Fitting an antibody to the sheet face of a Bacillaceae HPr family protein

A beta sheet that exposes greasy side chains next to hydroxyls and carboxylates poses an awkward chemical problem. A binder has to cover the nonpolar surface while replacing the hydrogen bonds that nearby polar groups lose as water is displaced. The site studied here, on an HPr family phosphocarrier protein from Bacillaceae, was such a surface, and the binder was an antibody Fv. All structures and binding effects described were inferred by computation, and none was observed in an experiment.

Target sequence: MKVIQSKSFTYKEPINLEKVYQLFNKVKSYQSNLFLCKNGLFTKGKTLVSLVSFFLTLRKGDSFVLILEGIDADQAVEVLADF

Starting heavy and light chains: VH: EVQLQESGPSLVKPSQTLSLTCSVTGDSISSGAWSWIRKFPGNKLEYMGYIKNGDKTEYHPSLKSRISITRDTSKNQHYLQLSSVTTEDTATYYCANGNLYYWGEGTLVTVSA VL: DIVLTQSPATLSVTPGDSVSLSCRASQSVNVILHWYQQKSHESPRLLIKYAQLLMSGIPSRFSGSGSGTDFTLSINSVETEDFGMYFCQQAQYSPVTFGGGTKLEIK

Predicted structure:
């Protein structure tokens, strides 16, 4: 469904704040909303603080999902290709 | 609050075109995607397709040769047309927003000679 | 197409019972799995999106879990207003598909 797009990830290394900042700024240019999900935690990625907070809950080997929801989700999901 | 309401004939003859209207209030249809779903007797739900900005559409592959979804942003309405109907197209038809979070009340369409 | 298999087909319970409804996908849909309630003569109502996110206005006795292929909707202490049909729906792959439903009925 082009109005909902997602990618799954495995957390391998401690968070790089520059990568989180780049993700925030790239996604912010789209109309779609970003959601971040792992087992037991679901976060709307509206602010940089919320993104950083989500990544700080992760431990090596955790699986997580980034979800883009909105009219341009199929375009916005390309931001996740290099993440 | 987004509200959706289906309207159209409740009885259609085989080989004719089923035509339904969805009227949307509480949001502009120009800024979103808008979907049609049907529920067959026996509770089977089938996603039919959507229309979004720029009049871009995506249809269920099994319906692609018979279905057309269009819109009129000035009336805040979108439309379903399903050609060459048979009795197997008898269902309750729902309109919804693109991610299927808000549904209309549904309208039963019977295809019978 | 992704097939969603819901079980059981019918679940008969007494108000106050706690229940779990299963939805199994033919291949992984990650967490892009939604739960709907549909009562007689009503349209479907979204309860839970993305497997676990409870929608606003939905009672906290509803919860969802799972990822990949196995998903569960749980109702803690069923109330009389909860009887009706429950559908799962995936949106990870086109076309969007629905499960066959579980009927929750009074025993």
């Amino acid at each position: 469904m082009k109005v909902i797009q997602s990618k799954s990830f495995t957390y391998k290394e401690p968070i790089n704040l520059e990568k989180v900042y780049q993700l925030f700024n790239k996604v912010k240019s789209y109309q779609s909303n970003l959601f971040l999900c792992k087992n037991g935690l679901f976060t709307k990625g509206k602010t940089l603080v919320s993104l950083v907070s989500f990544f700080l809950t992760l431990r090596k080997g955790d699986s997580f999902v980034l979800i883009l929801e909105g009219i341009d989700a199929d375009q916005a999901v390309e931001v996740l290709a290099d993440f | 609050e987004v509200q959706l309401q289906e309207s159209g004939p409740s009885l259609v003859k085989p080989s004719q075109t089923l035509s339904l209207t969805c009227s949307v209030t509480g949001d502009s249809i120009s800024s979103g995607a808008w979907s049609w779903i049907r529920k067959f007797p026996g509770n089977k739900l089938e996603y039919m397709g959507y229309i979004k900005n720029g009049d871009k559409t995506e249809y269920h592959p099994s319906l692609k040769s018979r279905i057309s979804i269009t819109r009129d942003t000035s009336k805040n309405q979108h439309y379903l047309q399903l050609s060459s109907v048979t009795t197997e197209d008898t269902a309750t038809y729902y309109c919804a927003n693109g991610n299927l979070y808000y549904w209309g009340e549904g309208t039963l369409v019977t295809v019978s000679a | 197409d992704i097939v969603l298999t819901q079980s059981p087909a019918t679940l008969s319970v007494t108000p106050g019972d706690s229940v779990s409804l299963s939805c199994r996908a033919s291949q992984s849909v990650n967490v892009i799995l939604h739960w709907y309630q549909q009562k007689s003569h009503e349209s479907p109502r979204l309860l839970i999106k993305y497997a676990q996110l409870l929608m606003s206005g939905i009672p906290s006795r509803f919860s969802g879990s799972g990822s990949g292929t196995d998903f569960t909707l749980s109702i803690n202490s069923v109330e009389t207003e909860d009887f009706g049909m429950y559908f799962c729906q995936q949106a990870q792959y086109s076309p969007v598909t629905f499960g066959g439903g579980t009927k929750l009925e009074i025993k």

Numbering runs sequentially along each chain and follows no antibody scheme. Binder residues are marked heavy or light, and all others belong to the target.

In the starting model, the light chain lay across the strands, with light Tyr50 against Ile4, Phe42 and Ile67. Heavy Leu100, light Ala91 and light Val96 gathered around Met1. Glu69 took hydrogen bonds from heavy Tyr101 and light Tyr50, while heavy Lys52 reached the Ile71 loop and the helical Asp74. This design served as the initial running best.

The first candidate carried light Asn30Leu in CDR-L1, where the asparagine had hydrogen-bonded to Ser8. Binding-wise, the variant was predicted to be improved, and it became the running best. The leucine gave up the hydrogen bond and rested against Ser8 and Val65. Water competes well for an exposed hydrogen bond, so covering the nonpolar valine was probably worth more.

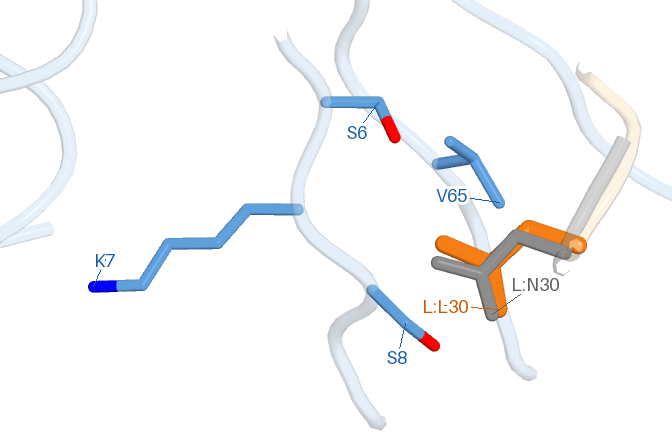
Light Asn30Leu beside Ser6, Lys7, Ser8 and Val65, with the old side chain in gray, the new one in orange and target residues in blue. These views use one predicted model apiece and draw its polar contacts as dashes; the text goes by what most predictions agree on, which may be fewer bonds.

Two changes were then made together: light Lys49Leu and light Leu53Tyr. The framework lysine had formed a salt bridge with Glu69, and the CDR-L2 leucine had leaned on Phe42. The computed outcome for binding was a steep decline, and the pair was dropped. The complex could not be modelled with confidence, so no new contacts could be read. Removing a positive partner from Glu69 may have been costly, but the tyrosine could also have contributed.

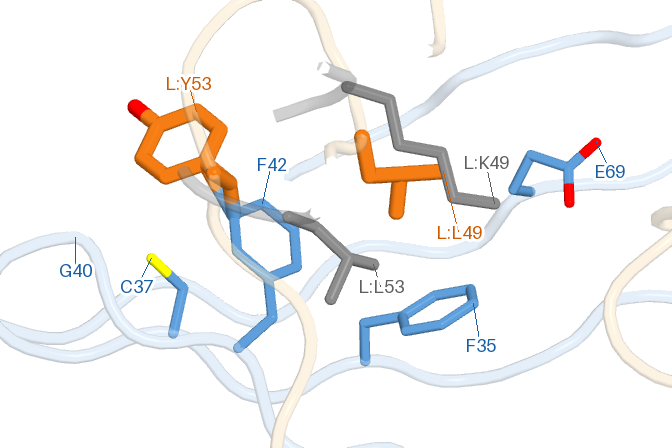
Light Lys49Leu and light Leu53Tyr with Phe35, Cys37, Gly40, Phe42 and Glu69.

The next candidate combined heavy Lys52Arg with heavy Tyr101Glu. The lysine, in CDR-H2, had lain along Ile71, hydrogen-bonded to its backbone and paired with Asp74. The tyrosine, in CDR-H3, had both touched and hydrogen-bonded to Glu69. Predicted binding after these changes was worse than that of the running best, which stayed in place. Arginine kept the polar links but lost the packing on Ile71, and the glutamate found no lasting partner. Replacing a donor to Glu69 with a like charge was a plausible cause, though it was not tested alone.

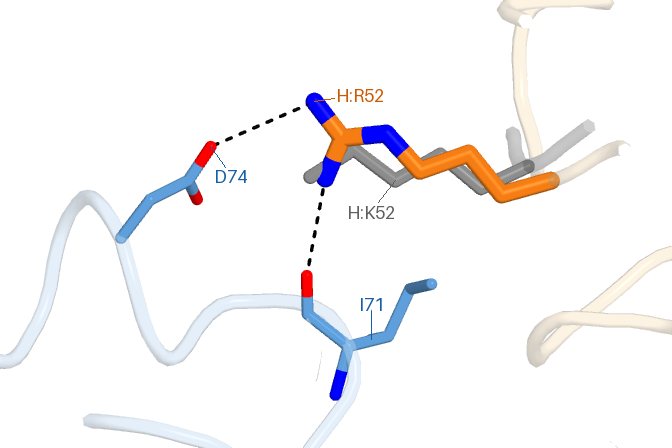
Heavy Lys52Arg beside Ile71 and Asp74.

Heavy Gly98Arg was paired with light Leu30Arg. The CDR-H3 glycine had only grazed Met1 and Val3, while the leucine had covered Ser8 and Val65. Under these changes, modelled affinity for the target went down sharply, and neither was kept. No reliable arrangement of the complex emerged. A long, charged side chain might have found no room at the glycine position, or made a poor cover for Val65.

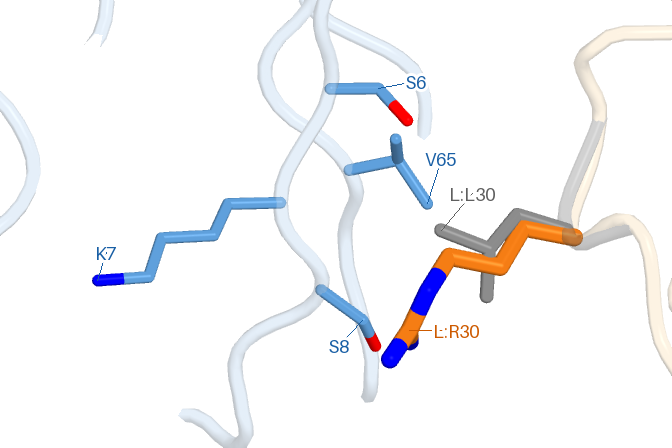
Light Leu30Arg near Ser6, Lys7, Ser8 and Val65, in an overlay of the designs.

Light Gln92Glu altered a CDR-L3 residue that had hydrogen-bonded to Ser6. For binding, this variant was predicted to be essentially unchanged, so the running best retained glutamine. The glutamate preserved the bond. Both an amide and a carboxylate can accept from a serine hydroxyl, which probably made them interchangeable in this pose.

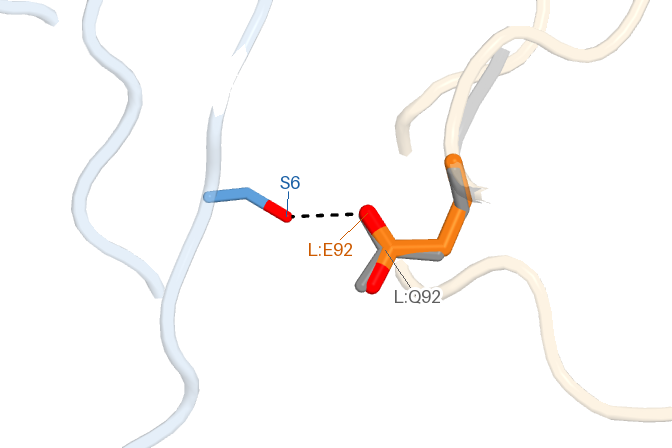
Light Gln92Glu beside Ser6.

The binder next received heavy Asn99Gln and light Leu53Gln, at positions that had touched Ile4 and Phe42, respectively. The expected outcome for binding was an improvement, and both changes entered the running best. Heavy Gln99 now spanned Ile4 and Glu69, and light Gln53 stayed against Phe42. Light Gln52 traded contact with Gly40 for a hydrogen bond to the Leu41 backbone. Heavy Glu58 left Lys2, and light Ser94 lost its bond to the Met1 backbone. The longer reach at heavy 99 may have helped, but the credit belonged to the pair.

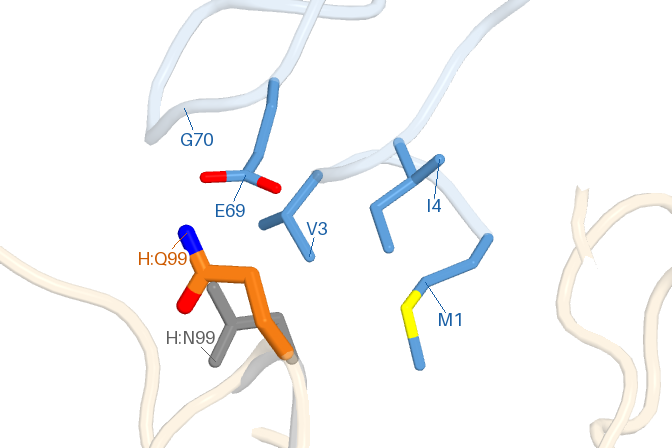
Heavy Asn99Gln among Met1, Val3, Ile4, Glu69 and Gly70.

Light Gln92Glu was tried on this new background, again replacing a hydrogen-bond partner of Ser6. Computed binding after the change was far worse than that of the running best, and it was discarded. The binder shifted on the target, leaving the glutamate only faintly in touch with Ser6. The same change had been neutral earlier, so its effect appeared to depend on the surrounding design. A carboxylate is expensive to strip of water, and may be tolerable here only while its hydrogen bond holds.

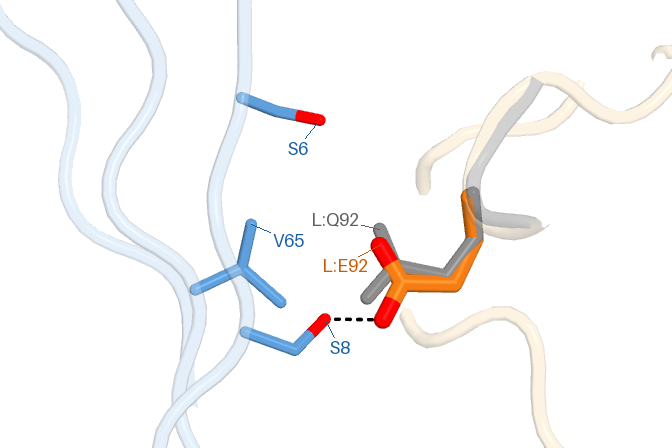
Light Gln92Glu with Ser6, Ser8 and Val65, in an overlay of the designs.

Heavy Ser31Gly removed a CDR-H1 side chain that had just brushed Ile71. With this change, predicted affinity went down, and the serine stayed. Glycine remained equally marginal to Ile71, but heavy Tyr50 lost contact with Lys2 and heavy Gln99 with Ile4. Since the losses lay elsewhere, a more flexible loop may have unsettled its neighbors.

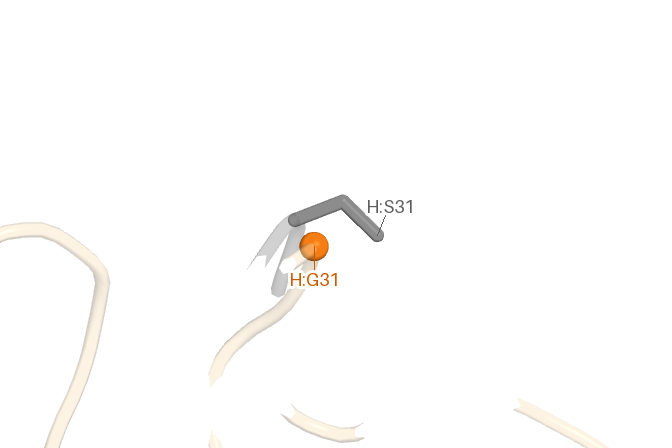
Heavy Ser31Gly, with no target residue near enough to be drawn.

The same serine at the fringe of Ile71 was then exchanged through heavy Ser31Val. In binding terms, the variant was predicted to be severely impaired, and it was set aside. Valine made only glancing contact with Met1 and Ile71, which did not explain so large a loss. With both glycine and valine faring worse, the serine's small polar side chain may have been supporting the loop's shape.

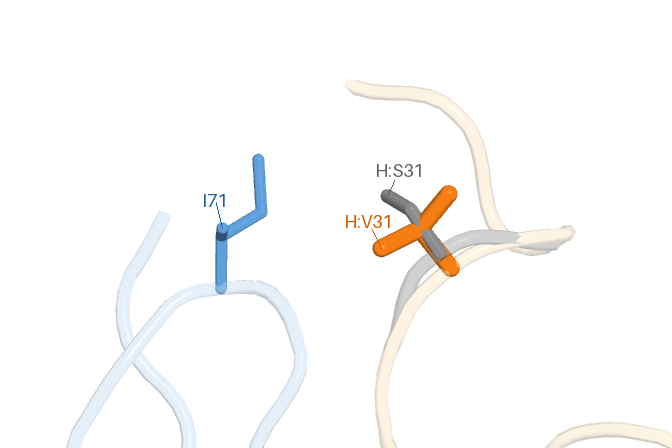
Heavy Ser31Val near Ile71, in an overlay of the designs.

Another candidate brought together heavy Tyr50Phe, heavy Lys52Pro, heavy Leu100Asn and light Lys49Arg. Heavy Tyr50 had touched Lys2, heavy Lys52 had held Ile71 and Asp74, heavy Leu100 had lain against Met1, and light Lys49 had paired with Glu69. The modelled outcome for binding was a large decline, and none was adopted. The phenylalanine moved to Met1, while the arginine kept the salt bridge and added contact with Phe35. Neither the proline nor the asparagine engaged the target consistently, and heavy Gln99 and light Ala91 slipped off Ile4 and Met1, respectively. Losing both the Asp74 pairing and nonpolar cover for Met1 probably outweighed any gain, although individual effects could not be separated.

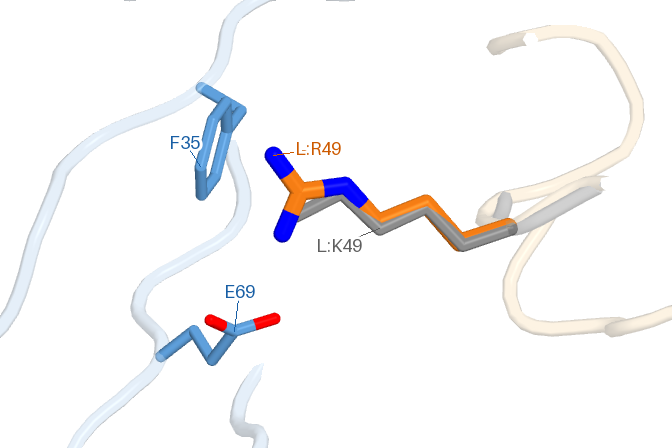
Light Lys49Arg beside Phe35 and Glu69.

Heavy Ser30Thr changed a CDR-H1 residue that had made no persistent contact with the target. Predicted binding afterward was on par with that of the running best, and the change was not taken up at this point. Threonine only skimmed Ile71, so its extra methyl group probably buried too little surface to matter.

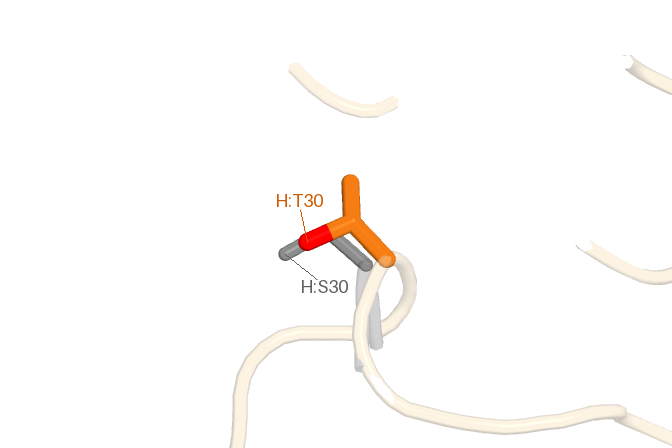
Heavy Ser30Thr, with no target residue within drawing range.

Heavy Gly32Val was combined with light Ala91Val. The glycine had scarcely reached Ile71, and the alanine had sat against Met1. Under this pair, computed affinity went down, and the running best stood. Heavy Val32 packed against Ile71, light Val91 touched both Met1 and Ile4, and heavy Tyr47 met Met1, while light Gln52 lost its bond to the Leu41 backbone. The added nonpolar contact did not pay off, perhaps because a branched side chain strained one of the loops.

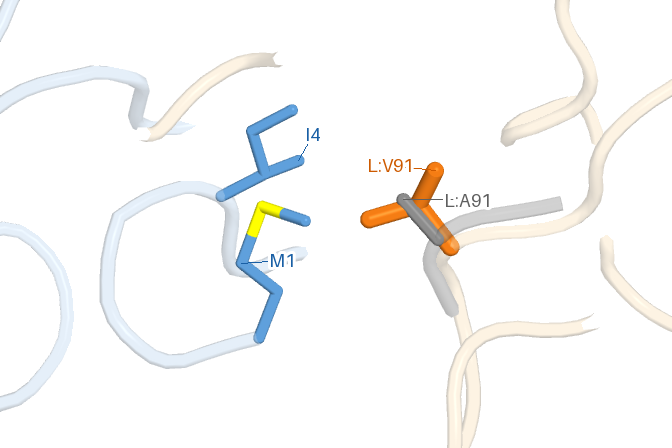
Light Ala91Val beside Met1 and Ile4.

The following candidate carried heavy Ile29Phe, heavy Ser30Thr, heavy Gly32Gln and light Gln52Ala. Heavy Ile29 and heavy Ser30 had no regular target partner, and heavy Gly32 had grazed Ile71. Light Gln52 had touched Phe42 and bonded to the Leu41 backbone. Binding-wise, the variant was predicted to be improved, and all four changes passed into the running best. Heavy Phe29 and light Ala52 stood clear of the target, and heavy Thr30 and heavy Gln32 merely brushed Ile71. Light Ser94, however, regained its bond to the Met1 backbone. Direct contacts explained little, suggesting a subtle reseating of the loops. The threonine had been neutral alone, and the other changes were not isolated.

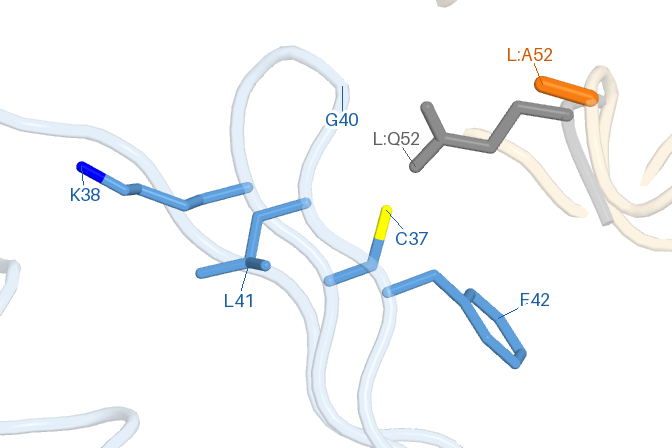
Light Gln52Ala near Cys37, Lys38, Gly40, Leu41 and Phe42.

Heavy Gln99Phe and light Gln53Tyr were then introduced. Heavy Gln99 had by now been touching Val3, Ile4 and Glu69, and light Gln53 had rested on Phe42. The predicted outcome for binding was a decline, so both glutamines remained. The phenylalanine extended the old contacts to Gly70. The tyrosine lay against Phe35, Phe42 and Lys44 and hydrogen-bonded to that lysine, while heavy Asn53 lost Ile71. The rings may have nudged the binder out of place, or the phenylalanine may have shielded Glu69 from water without offering a polar partner.

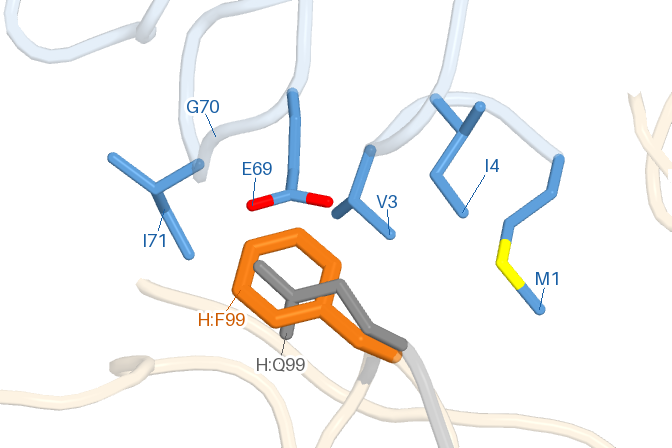
Heavy Gln99Phe among Met1, Val3, Ile4, Glu69, Gly70 and Ile71.

Heavy Gln99Asn and light Leu30Asn restored two starting residues. The glutamine had spanned Val3, Ile4 and Glu69, and the leucine had covered Ser8 and Val65. Expected binding after these changes was much worse than that of the running best, and they were rejected. Heavy Asn99 reached only Ile4, and light Asn30 recovered its bond to Ser8 but left Val65. This was consistent with the earlier value of leucine and with a need for length at heavy 99, though the loss could not be divided between them.

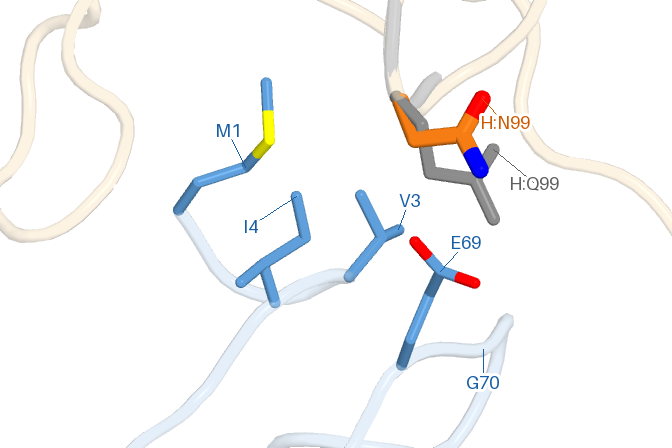
Heavy Gln99Asn among Met1, Val3, Ile4, Glu69 and Gly70.

Heavy Ala33Leu was tested with light Val31Tyr. The alanine had lightly touched Val3 and Ile71, and the valine had sat against Cys37. With these changes, modelled affinity went down, and the running best was retained. The leucine met Lys2, Val3 and Ile71, while the tyrosine covered Cys37 and Val65 and bonded to the Asn39 backbone. Light Ala91 gained a backbone bond with Met1, but light Ser94 lost its own, and heavy Lys52 and heavy Asn53 no longer packed against Ile71. The added bulk seemed to displace existing contacts as it made new ones.

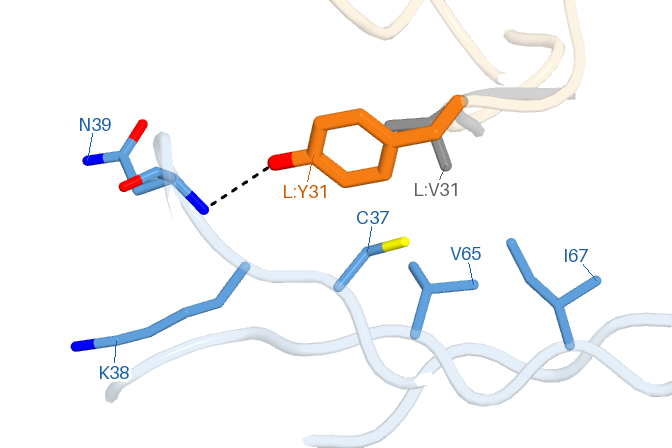
Light Val31Tyr near Cys37, Lys38, Asn39, Val65 and Ile67.

The best design overall carried heavy Ile29Phe, Ser30Thr, Gly32Gln and Asn99Gln, together with light Asn30Leu, Gln52Ala and Leu53Gln. It was predicted to bind far better than the starting design, and its interface was modelled with confidence.

Final heavy and light chains: VH: EVQLQESGPSLVKPSQTLSLTCSVTGDSFTSQAWSWIRKFPGNKLEYMGYIKNGDKTEYHPSLKSRISITRDTSKNQHYLQLSSVTTEDTATYYCANGQLYYWGEGTLVTVSA VL: DIVLTQSPATLSVTPGDSVSLSCRASQSVLVILHWYQQKSHESPRLLIKYAAQLMSGIPSRFSGSGSGTDFTLSINSVETEDFGMYFCQQAQYSPVTFGGGTKLEIK

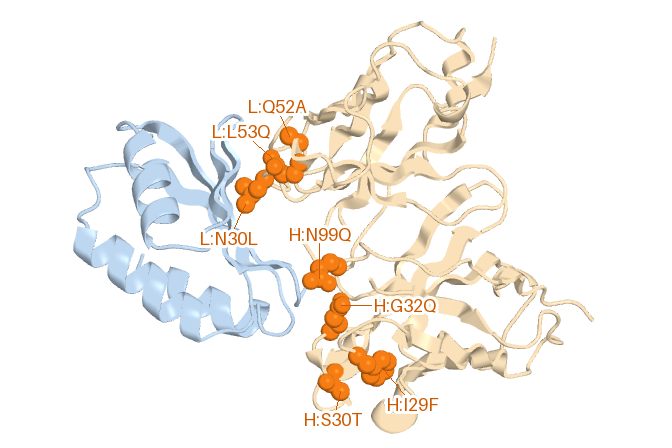
The whole final complex, with the target in pale blue, the binder in pale orange and side chains that differ from the start as orange spheres.

Taken together, the predictions favored nonpolar cover of moderate size over the sheet. Leucine at light 30, against Ser8 and Val65, was the only change shown to help by itself. Beside it, light Val31 covered Cys37, light Ile32 covered Ser6 and Ile67, and light Tyr50 spread over Ile4, Phe35, Phe42 and Ile67. Met1 sat among the aliphatic heavy Leu100, light Ala91 and light Val96, with light Ser94 bonded to its backbone, while heavy Tyr50 and heavy Glu58 flanked Lys2.

For the polar groups, the predictions favored tyrosine donors to Glu69 at heavy 101 and light 50, a lysine at heavy 52 for Asp74 and the Ile71 backbone, and a neutral glutamine at light 92 for Ser6. Glutamines at heavy 99 and light 53 were favored as a pair, as was serine on its own at heavy 31. The predictions went against glycine or valine at heavy 31 and, depending on the background, glutamate at light 92. They also went against combinations that removed partners of Glu69 or Asp74, put arginines at heavy 98 and light 30, or added bulk near Met1, Ile71 and Phe42, even where that bulk made more contact.